# Mutating a nanobody against a Deferribacter archease

The target is an archease domain-containing protein from Deferribacter.

Target sequence: MEKKFEIVDTTADVGLKVYGKDREEFIKNLLESFYYLCFDKKIENIEDIADKKGYLIEDFDVFVYELLKDLIFYLYAKRVIFRLVELVNSKAVFSLFKSNEDIEIEIKAITKHNFYVLEKDNLIEGNFIFDV

Starting nanobody, numbered sequentially along the chain: QVQLQESGGGLVQAGGSLRLSCVASGRGANIDSAVWFRQAPGKERKFVAAIYFDRTDYAESVKGRFTISRDNAKNTVHLQMNSLKPEDTAVYYCHSYNVREKRDYWGKGTQVTVSS

Modelled complex:
């Protein structure tokens, strides 16, 4: 099986390392890994709230950072999770869902500490450290 | 147990301002996030504004007129409401989800009435 992500746990911080063969796969793996980290399981009990959020992608690493900020805010403030609808012509569109499942880890913020998204030779690797 | 209590509602003329407060109290009270909802008579409860630490979001109908803020030292979240319209008339509720306790907390609400 192809590795999608790793959870990196330290005494002070929690991190994710995420992989993808292209941007679409990377974003899907990012979402999966982020919610697996937060819920300590795969999320299944969700309700479509008939709402969407779009992003124009200029610099991919900047987009990923902004996406992670929004994932945190929507989850912890609103109990809302994202799913990727499409990535076309440098535009990413996400559908929004309400989750009523218990959240296991409180993430305060995505940090700039060791933050990167590297695109090379049909491999995208991202490294993310969260403040908890 | 944690309790949320709203205050600051009342009667105000259109174009006026009100400042709502939501105070968290009780053992282990902590208000890192809050959401303001409002409910007009016979309508569903609707999102108004949210705050999580230093990030905020607003319903389109209130953007530019309302400001949500947090006073961590007092376990209080405020909603500053400017340029009020009759359509803002509702009971305003404060909500917070506590991750550690896995529990939603709701205040009892405060009435806001905007007359023309």
């Amino acid at each position: 099986m192809e590795k999608k992500f790793e959870i990196v746990d330290t005494t002070a911080d929690v991190g994710l390392k995420v992989y993808g063969k292209d941007r679409e796969e990377f974003i899907k793996n990012l979402l999966e890994s982020f919610y697996y980290l937060c819920f300590d399981k795969k999320i299944e009990n969700i309700e479509d709230i008939a709402d969407k959020k779009g992003y124009l992608i200029e610099d991919f690493d900047v987009f990923v950072y902004e996406l992670l900020k929004d994932l945190i805010f929507y989850l912890y403030a609103k109990r809302v999770i994202f799913r990727l609808v499409e990535l076309v012509n440098s535009k990413a569109v996400f559908s929004l869902f309400k989750s009523n499942e218990d959240i296991e880890i409180e993430i305060k913020a995505i940090t700039k500490h060791n933050f990167y998204v590297l695109e090379k030779d049909n491999l995208i690797e991202g490294n993310f450290i969260f403040d908890v | 147990q944690v309790q949320l209590q709203e205050s600051g509602g009342g009667l105000v003329q259109a174009g006026g301002s009100l400042r709502l407060s939501c105070v968290a109290s009780g053992r282990g009270a902590n208000i890192d996030s809050a959401v303001w909802f409002r409910q007009a008579p016979g309508k569903e409860r609707k999102f108004v504004a949210a705050i999580y630490f230093d990030r905020t979001d607003y319903a389109e109908s209130v953007k530019g007129r309302f400001t949500i803020s947090r006073d961590n030292a007092k376990n209080t979240v405020h909603l500053q409401m400017n340029s009020l319209k009759p359509e803002d008339t509702a009971v305003y509720y404060c909500h917070s989800y506590n991750v550690r306790e896995k529990r939603d907390y709701w205040g009892k609400g405060t009435q806001v009435t905007v007359s023309s």

The structures and the effect of every mutation are inferred from computational predictions, not measured.

## The charged contacts

Trial 1 puts Asp57→Tyr + Val99→Phe + Asp104→Thr into the starting nanobody, and the result is a large predicted loss. Originally, Asp57 in CDR2 lies against target Phe73 and forms a salt bridge with target Lys78. In CDR3, Asp104 pairs with target Arg79, while Val99 nestles among target Tyr76, Ile103 and Glu106. The variant cannot be placed reliably on the target. Removing both acids while crowding the valine's site could explain that, but the effects cannot be separated.

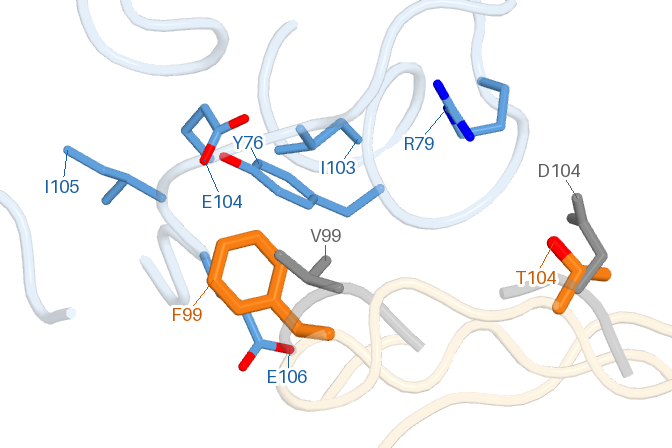
Val99→Phe and Asp104→Thr near target Tyr76, Arg79, Ile103 and Glu106, with old side chains in gray, new ones in orange and target residues in blue. Only one of the repeated predictions is pictured each time, with dashes for its possible hydrogen bonds; the description keeps to bonds found in a majority of the models.

Trial 2, again from the starting design, tries Asn30→Arg + Asp32→Asn + Glu101→Asn and ranks higher, becoming the running best. Asp32 in CDR1 holds a negative charge close to target Glu106. Asparagine is about the same size but neutral, and its amide donates a hydrogen bond to that glutamate. Binder positions 30 (CDR1) and 101 (CDR3) make no lasting target contact before or after. Trading repulsion for a hydrogen bond is the likeliest explanation, although Asp32→Asn is not tested alone.

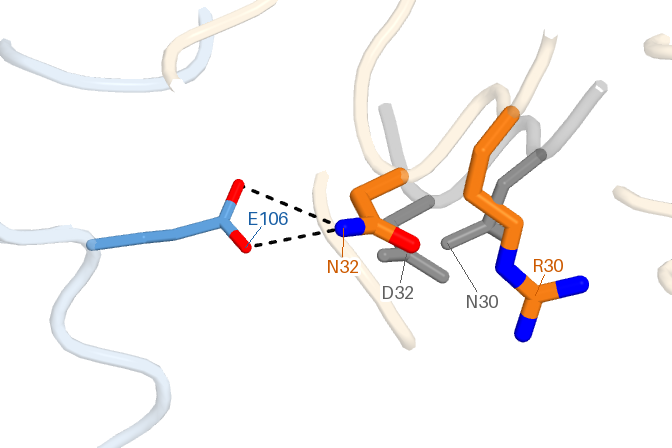
Asp32→Asn and Asn30→Arg, shown with target Glu106.

## Position 53 and the CDR1 and CDR3 contacts

Trial 3 makes the single CDR2 mutation Phe53→Arg, which is predicted to be harmless but no improvement, so it is not kept. Both side chains lie against target Lys108, with arginine bringing a positive charge near the lysine's own. Next door, binder Tyr52 picks up a contact with target Ala77 and a hydrogen bond to target Glu106. Those additions may offset the repulsion.

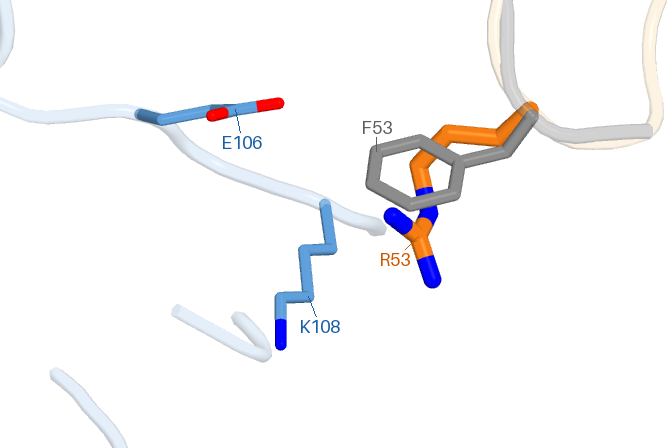
Phe53→Arg beside target Glu106 and Lys108.

In trial 4, Tyr97→Phe is expected to reduce affinity. In the running best, this CDR3 tyrosine rests on target Arg79 and Ile103 and hydrogen-bonds to the Ile103 backbone. Phenylalanine keeps the packing but loses the bond. Since the two residues differ only by a hydroxyl, this is fairly direct evidence that the polar tip contributes something beyond the ring. Tyr97 stays.

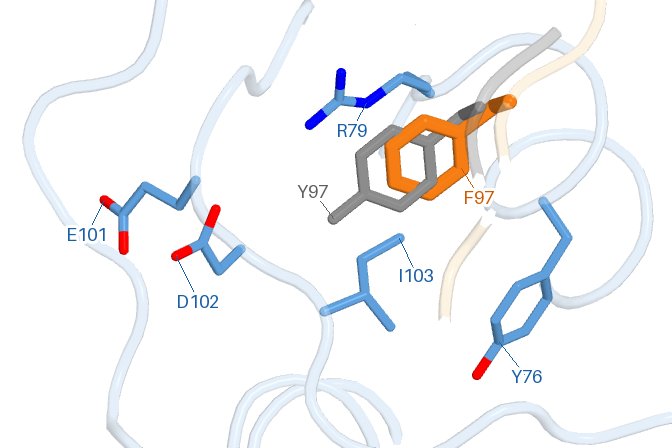
Tyr97→Phe among target Tyr76, Arg79, Asp102 and Ile103.

Trial 5 changes CDR1 with Asn32→Tyr + Ser33→Val + Val35→Ile and ranks far lower than the running best. Tyr32 still hydrogen-bonds to target Glu106 and now also leans on it. Ile35 presses against target Ala77, which Val35 only grazes. Val33 meets Ala77 too, but gives up the serine's hydrogen bond to the backbone of target Tyr76. The added packing apparently does not compensate, perhaps because of that lost bond or because three larger side chains crowd the loop.

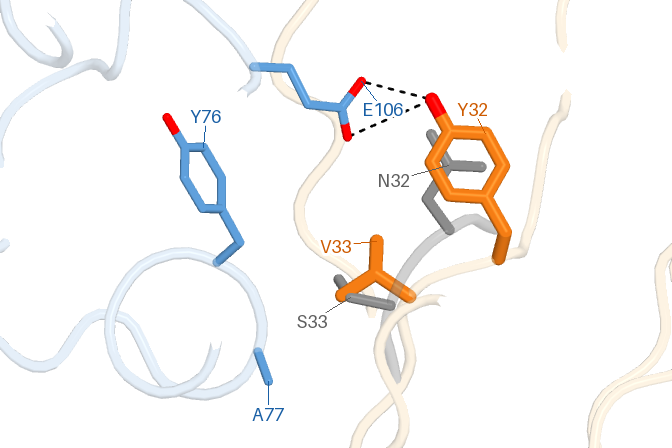
Ser33→Val and Asn32→Tyr with target Tyr76, Ala77 and Glu106.

Trial 6 combines Phe53→Arg + Asp54→Glu + Asn98→Phe for a predicted gain, and all three pass into the running best. As in trial 3, Arg53 sits against the like-charged target Lys108, and binder Tyr52 adds contacts with target Ala77 and Glu106. Neither position 54 in CDR2 nor position 98 in CDR3 consistently touches the target, before or after. Because Arg53 alone makes little difference, the gain probably involves one or both of its companions, but the contacts do not show how.

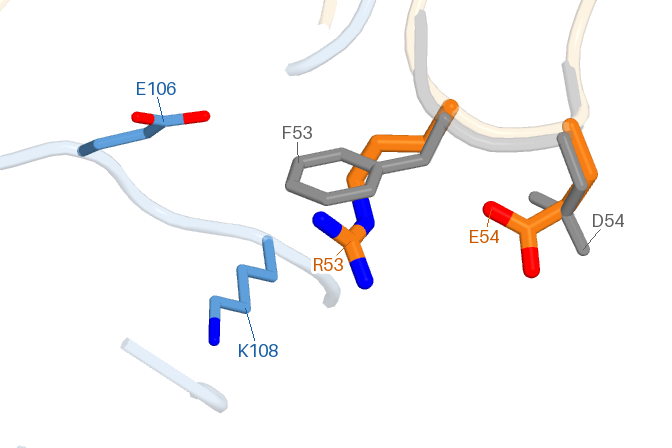
Phe53→Arg and Asp54→Glu, shown with target Glu106 and Lys108.

Trial 7 applies Arg53→Phe + Tyr97→Ser + Val99→Lys, a set predicted to be very harmful. No dependable complex emerges, so only the old contacts can guide us. Restoring phenylalanine beside target Lys108 seems an unlikely cause, given trial 3. In CDR3, however, serine is too short to replace the tyrosine's contacts with target Arg79 and Ile103. Lysine also puts a long, charged chain where valine fits against target Tyr76 and Ile103, which may be costly even with target Glu106 nearby.

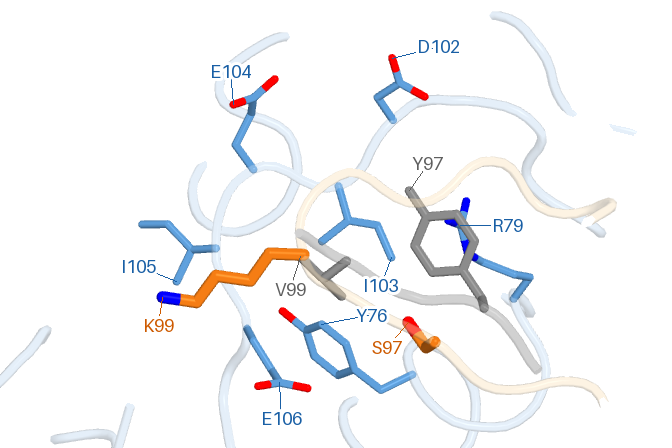
Val99→Lys and Tyr97→Ser near target Tyr76, Arg79, Ile103 and Glu106.

## Around Tyr52 in CDR2

Trial 8, Asn32→Arg + Tyr52→Val + Val99→Arg, is expected to reduce affinity sharply. In the running best, Tyr52 lies across Ile72, Phe73, Tyr76 and Ala77 of a target helix. It also reaches a target loop, hydrogen-bonding to Glu106 and the backbone of Ile107. Valine has neither the reach nor the hydroxyl to do both jobs, and the arginines replace compact residues that already contact target Glu106. The variant's position on the target is uncertain, and any of the three mutations could contribute.

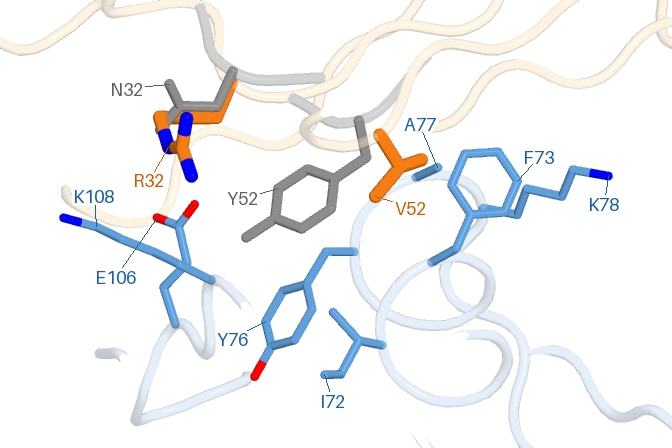
Tyr52→Val and Asn32→Arg, laid onto the earlier design's pose, with target Ile72, Phe73, Tyr76 and Glu106.

With Ser33→Met + Ala50→Val + Tyr52→Asn, trial 9 ranks far lower and yields no trustworthy binding geometry. Asparagine can form hydrogen bonds, but offers the target helix little of the tyrosine's flat, nonpolar surface. Methionine lacks the hydroxyl that suits Ser33 to the backbone of target Tyr76. Valine adds bulk at CDR2 position 50, where alanine already touches target Lys78. Lost contacts and crowding are both plausible causes.

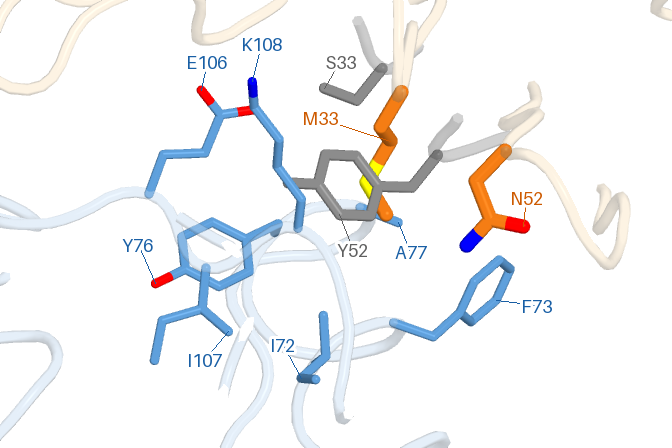
Tyr52→Asn and Ser33→Met with target Ile72, Phe73, Tyr76, Ala77 and Glu106.

Trial 10 introduces Asn32→Leu + Ala50→Val + Tyr52→Lys, and the predicted loss is large. Leucine's side chain cannot make the asparagine's hydrogen bond to target Glu106. Lysine at 52 could in principle pair with that glutamate, but a flexible chain is probably a poor substitute for a ring against target Phe73 and Tyr76. Position 50 is enlarged again as well. With no reliable model of the complex, these remain inferences.

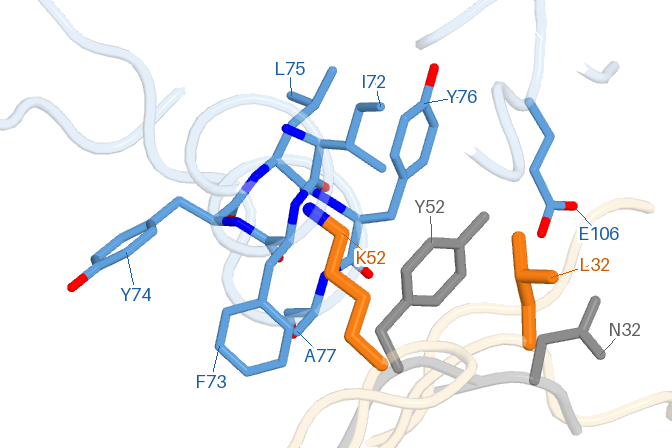
Tyr52→Lys and Asn32→Leu, overlaid on the earlier design's pose, near target Phe73, Tyr76 and Glu106.

Trial 11 tests Arg53→Leu, which is expected to enhance affinity and joins the running best. Leucine keeps the contact with target Lys108 while removing the neighboring positive charge. A lysine has a long hydrocarbon stem, so a nonpolar partner can suit it well. Charge may not be the whole story, because uncharged phenylalanine ranks about level with arginine in trial 3. Leucine may simply fit better, and with it binder Tyr52 retains the extra contacts that appear alongside Arg53.

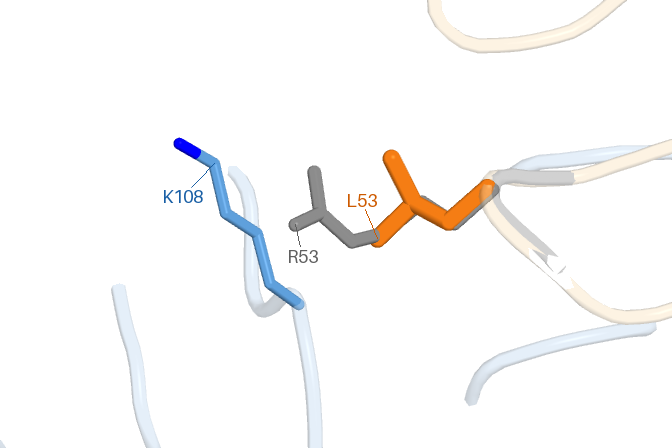
Arg53→Leu next to target Lys108.

In trial 12, Tyr52→Phe + Leu53→Asp + Val99→Trp ranks far below the new running best. Phenylalanine preserves the ring at 52 but has no hydroxyl to offer target Glu106 or Ile107. Aspartate might attract target Lys108, though it gives up leucine's nonpolar surface, and tryptophan may overfill the valine's site in CDR3. The variant finds no convincing placement, and with three changes the loss cannot be assigned to the hydroxyl alone.

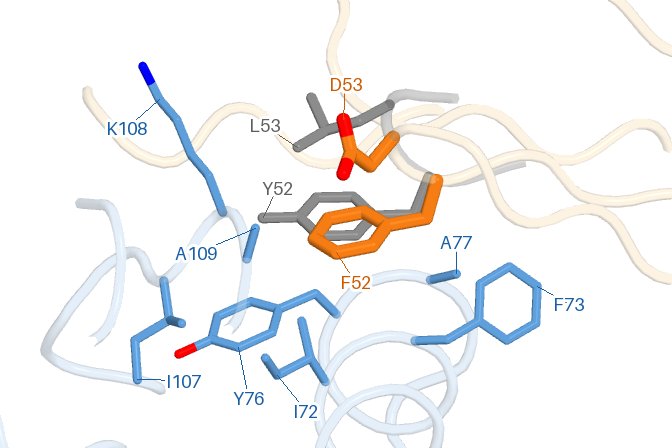
Tyr52→Phe and Leu53→Asp with target Phe73, Tyr76, Ile107 and Lys108.

Trial 13 brings Asn32→Phe + Ser33→Asn + Tyr52→Asp and is predicted to be strongly harmful, leaving the binding mode unresolved. In the old arrangement, Asp52 would face a largely hydrophobic patch of the target helix and sit near the like charge of target Glu106. Phe32 would drop a hydrogen bond to that same glutamate. Asn33 stays polar, but may not meet the backbone of target Tyr76 as the shorter serine does.

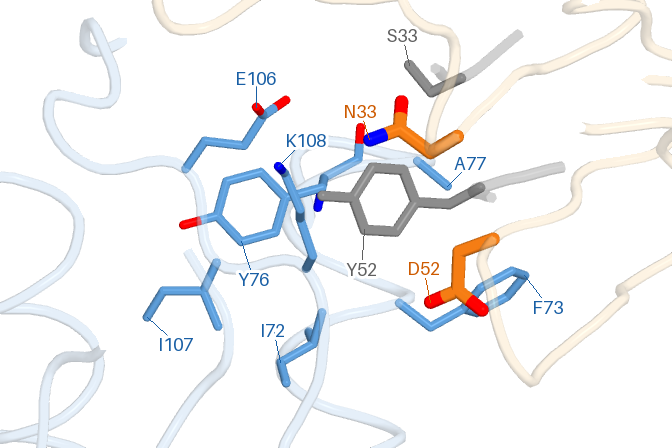
Tyr52→Asp and Ser33→Asn near target Ile72, Phe73, Tyr76 and Glu106.

For trial 14, Val35→Pro + Tyr52→Gly + Asp57→Thr gives a large predicted loss. Glycine removes the whole side chain that spans the target's helix and loop, and threonine cannot keep the salt bridge to target Lys78. Val35 only brushes target Ala77, so any harm from proline more likely comes through the nanobody's own backbone. The modelled complex is too uncertain to distinguish these possibilities.

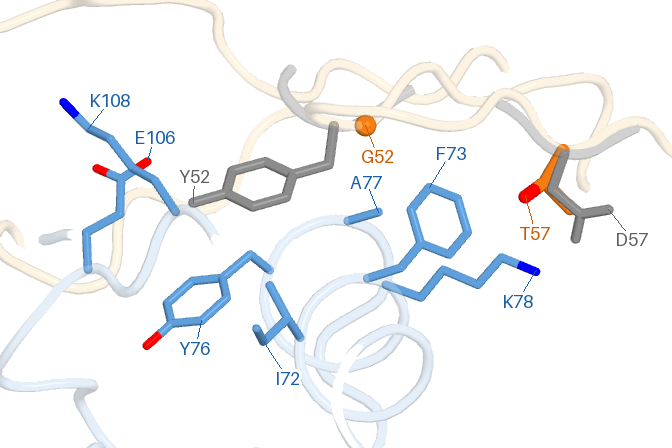
Tyr52→Gly and Asp57→Thr, placed on the earlier design's pose, with target Phe73, Tyr76, Lys78 and Glu106.

## Along the target helix to Arg79

Trial 15 makes one CDR3 mutation, Asp104→Tyr, and ranks lower. Aspartate forms a salt bridge with target Arg79, in the loop just past the helix. Tyrosine still engages that arginine, lying against it and forming a hydrogen bond, but it carries no charge. The comparison suggests that charge pairing is worth more here than added surface, and Asp104 is retained.

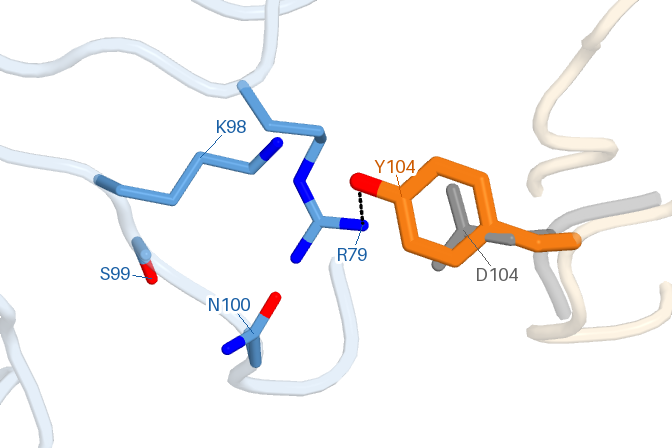
Asp104→Tyr with target Arg79, Lys98, Ser99 and Asn100.

Trial 16 uses Val35→Tyr + Arg55→Val + Tyr97→Trp, which is expected to reduce affinity greatly. Arg55 in CDR2 normally forms a salt bridge with target Asp70, hydrogen-bonds to the backbone of target Lys69 and lies along target Phe73. A short, neutral valine is unlikely to replace any of that. Trp97 lacks the hydroxyl implicated in trial 4, and Tyr35 adds considerable bulk near target Ala77. No clear docking arrangement is predicted, so the new contacts are unknown.

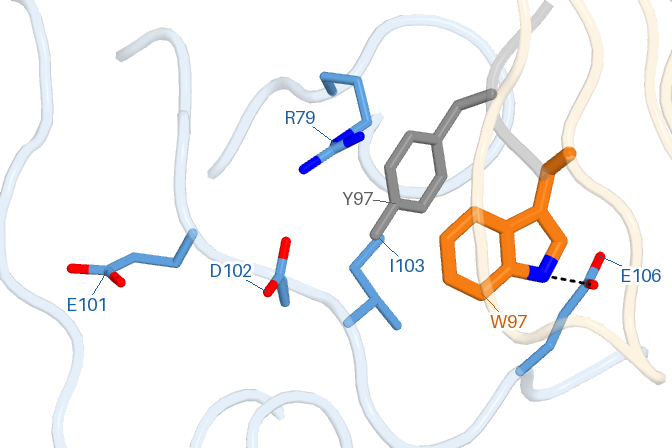
Tyr97→Trp near target Arg79, Asp102, Ile103 and Glu106.

In trial 17, Asn32→Gly + Ser33→Arg + Tyr52→Ser ranks far lower, without a well-defined complex. Glycine removes the amide that bonds to target Glu106, and serine at 52 keeps a hydroxyl but loses the ring that covers the helix and carries that group toward the loop. Arginine, meanwhile, puts a long, charged chain where Ser33 meets the backbone of target Tyr76. Each change could plausibly contribute.

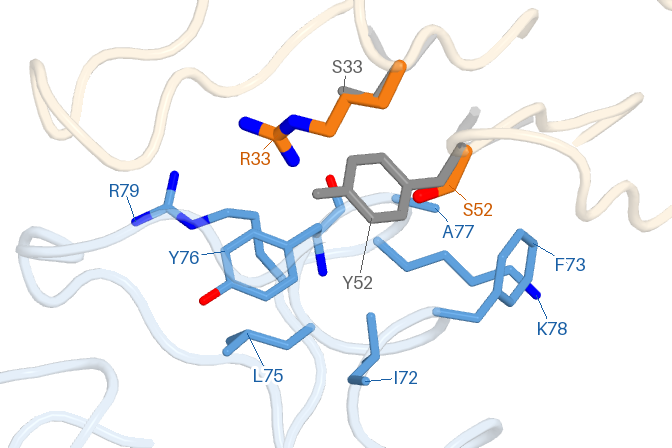
Tyr52→Ser and Ser33→Arg, superimposed on the earlier design's pose, with target Phe73, Tyr76, Ala77 and Arg79.

Trial 18 takes Ser33→Arg by itself, and the predicted loss is large. Arginine keeps a hydrogen bond to the backbone of target Tyr76, adds one to the backbone of target Ala77 and packs against both residues, so the contacts alone do not explain the result. One possibility is that fitting a large, charged group into this spot costs more than the new contacts return. A preference for a small residue would also agree with the valine, methionine and asparagine variants, although those carry other mutations.

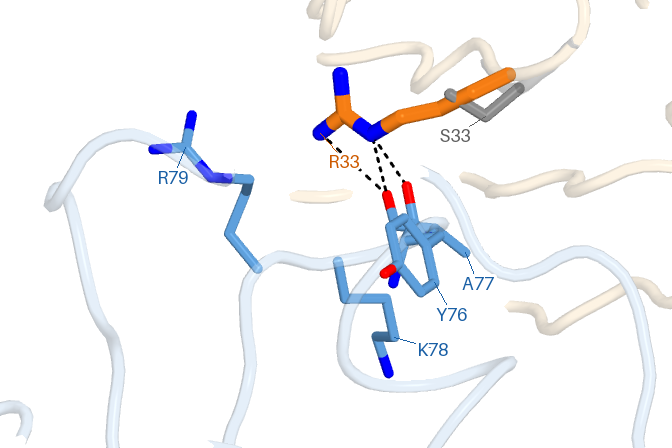
Ser33→Arg beside target Tyr76, Ala77, Lys78 and Arg79.

## The whole interface

The best design overall comes from trial 11 and ranks far higher than the start, with a confidently predicted interface. Relative to the starting nanobody, it carries Asn30→Arg + Asp32→Asn + Phe53→Leu + Asp54→Glu + Asn98→Phe + Glu101→Asn.

Final sequence: QVQLQESGGGLVQAGGSLRLSCVASGRGARINSAVWFRQAPGKERKFVAAIYLERTDYAESVKGRFTISRDNAKNTVHLQMNSLKPEDTAVYYCHSYFVRNKRDYWGKGTQVTVSS

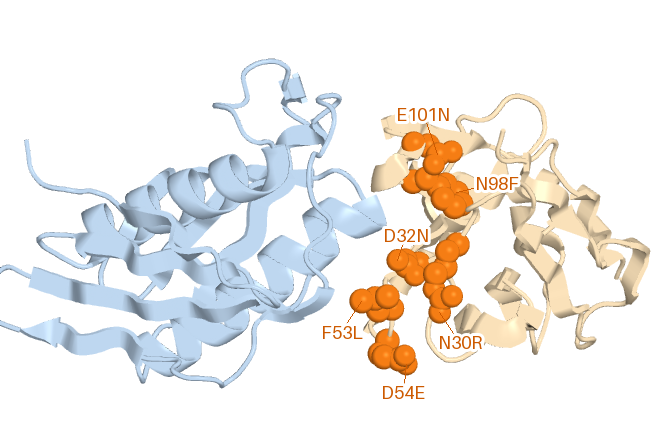
The final complex, with the target in pale blue, the binder in pale orange and side chains that differ from the start as orange spheres.

The predictions favor a binder that combines aromatic packing with hydrogen bonds to the target's backbone. Tyr52 covers the target helix from Ile72 to Ala77 and reaches target Ile107, while Tyr97 rests on target Arg79 and bonds to target Ile103. Every variant lacking Tyr52 ranks far lower, though none changes it alone. The case for the Tyr97 hydroxyl is more direct.

Around these rings, the favored design matches the target's charges: binder Asp104 with Arg79, Asp57 with Lys78, Arg55 with Asp70, and Lys102 with Glu104. Only the first pair is tested in isolation. Neutral partners can also suit charged residues, with a hydrogen-bonding Asn32 beside target Glu106 and an aliphatic Leu53 against target Lys108.

Where the two proteins sit close, the predictions favor keeping compact side chains, most clearly Ser33 and more tentatively Val35, Ala50 and Val99. They argue against like charges beside target Glu106 or Lys108, and against enlarging a small polar residue that already has a partner merely to add contacts.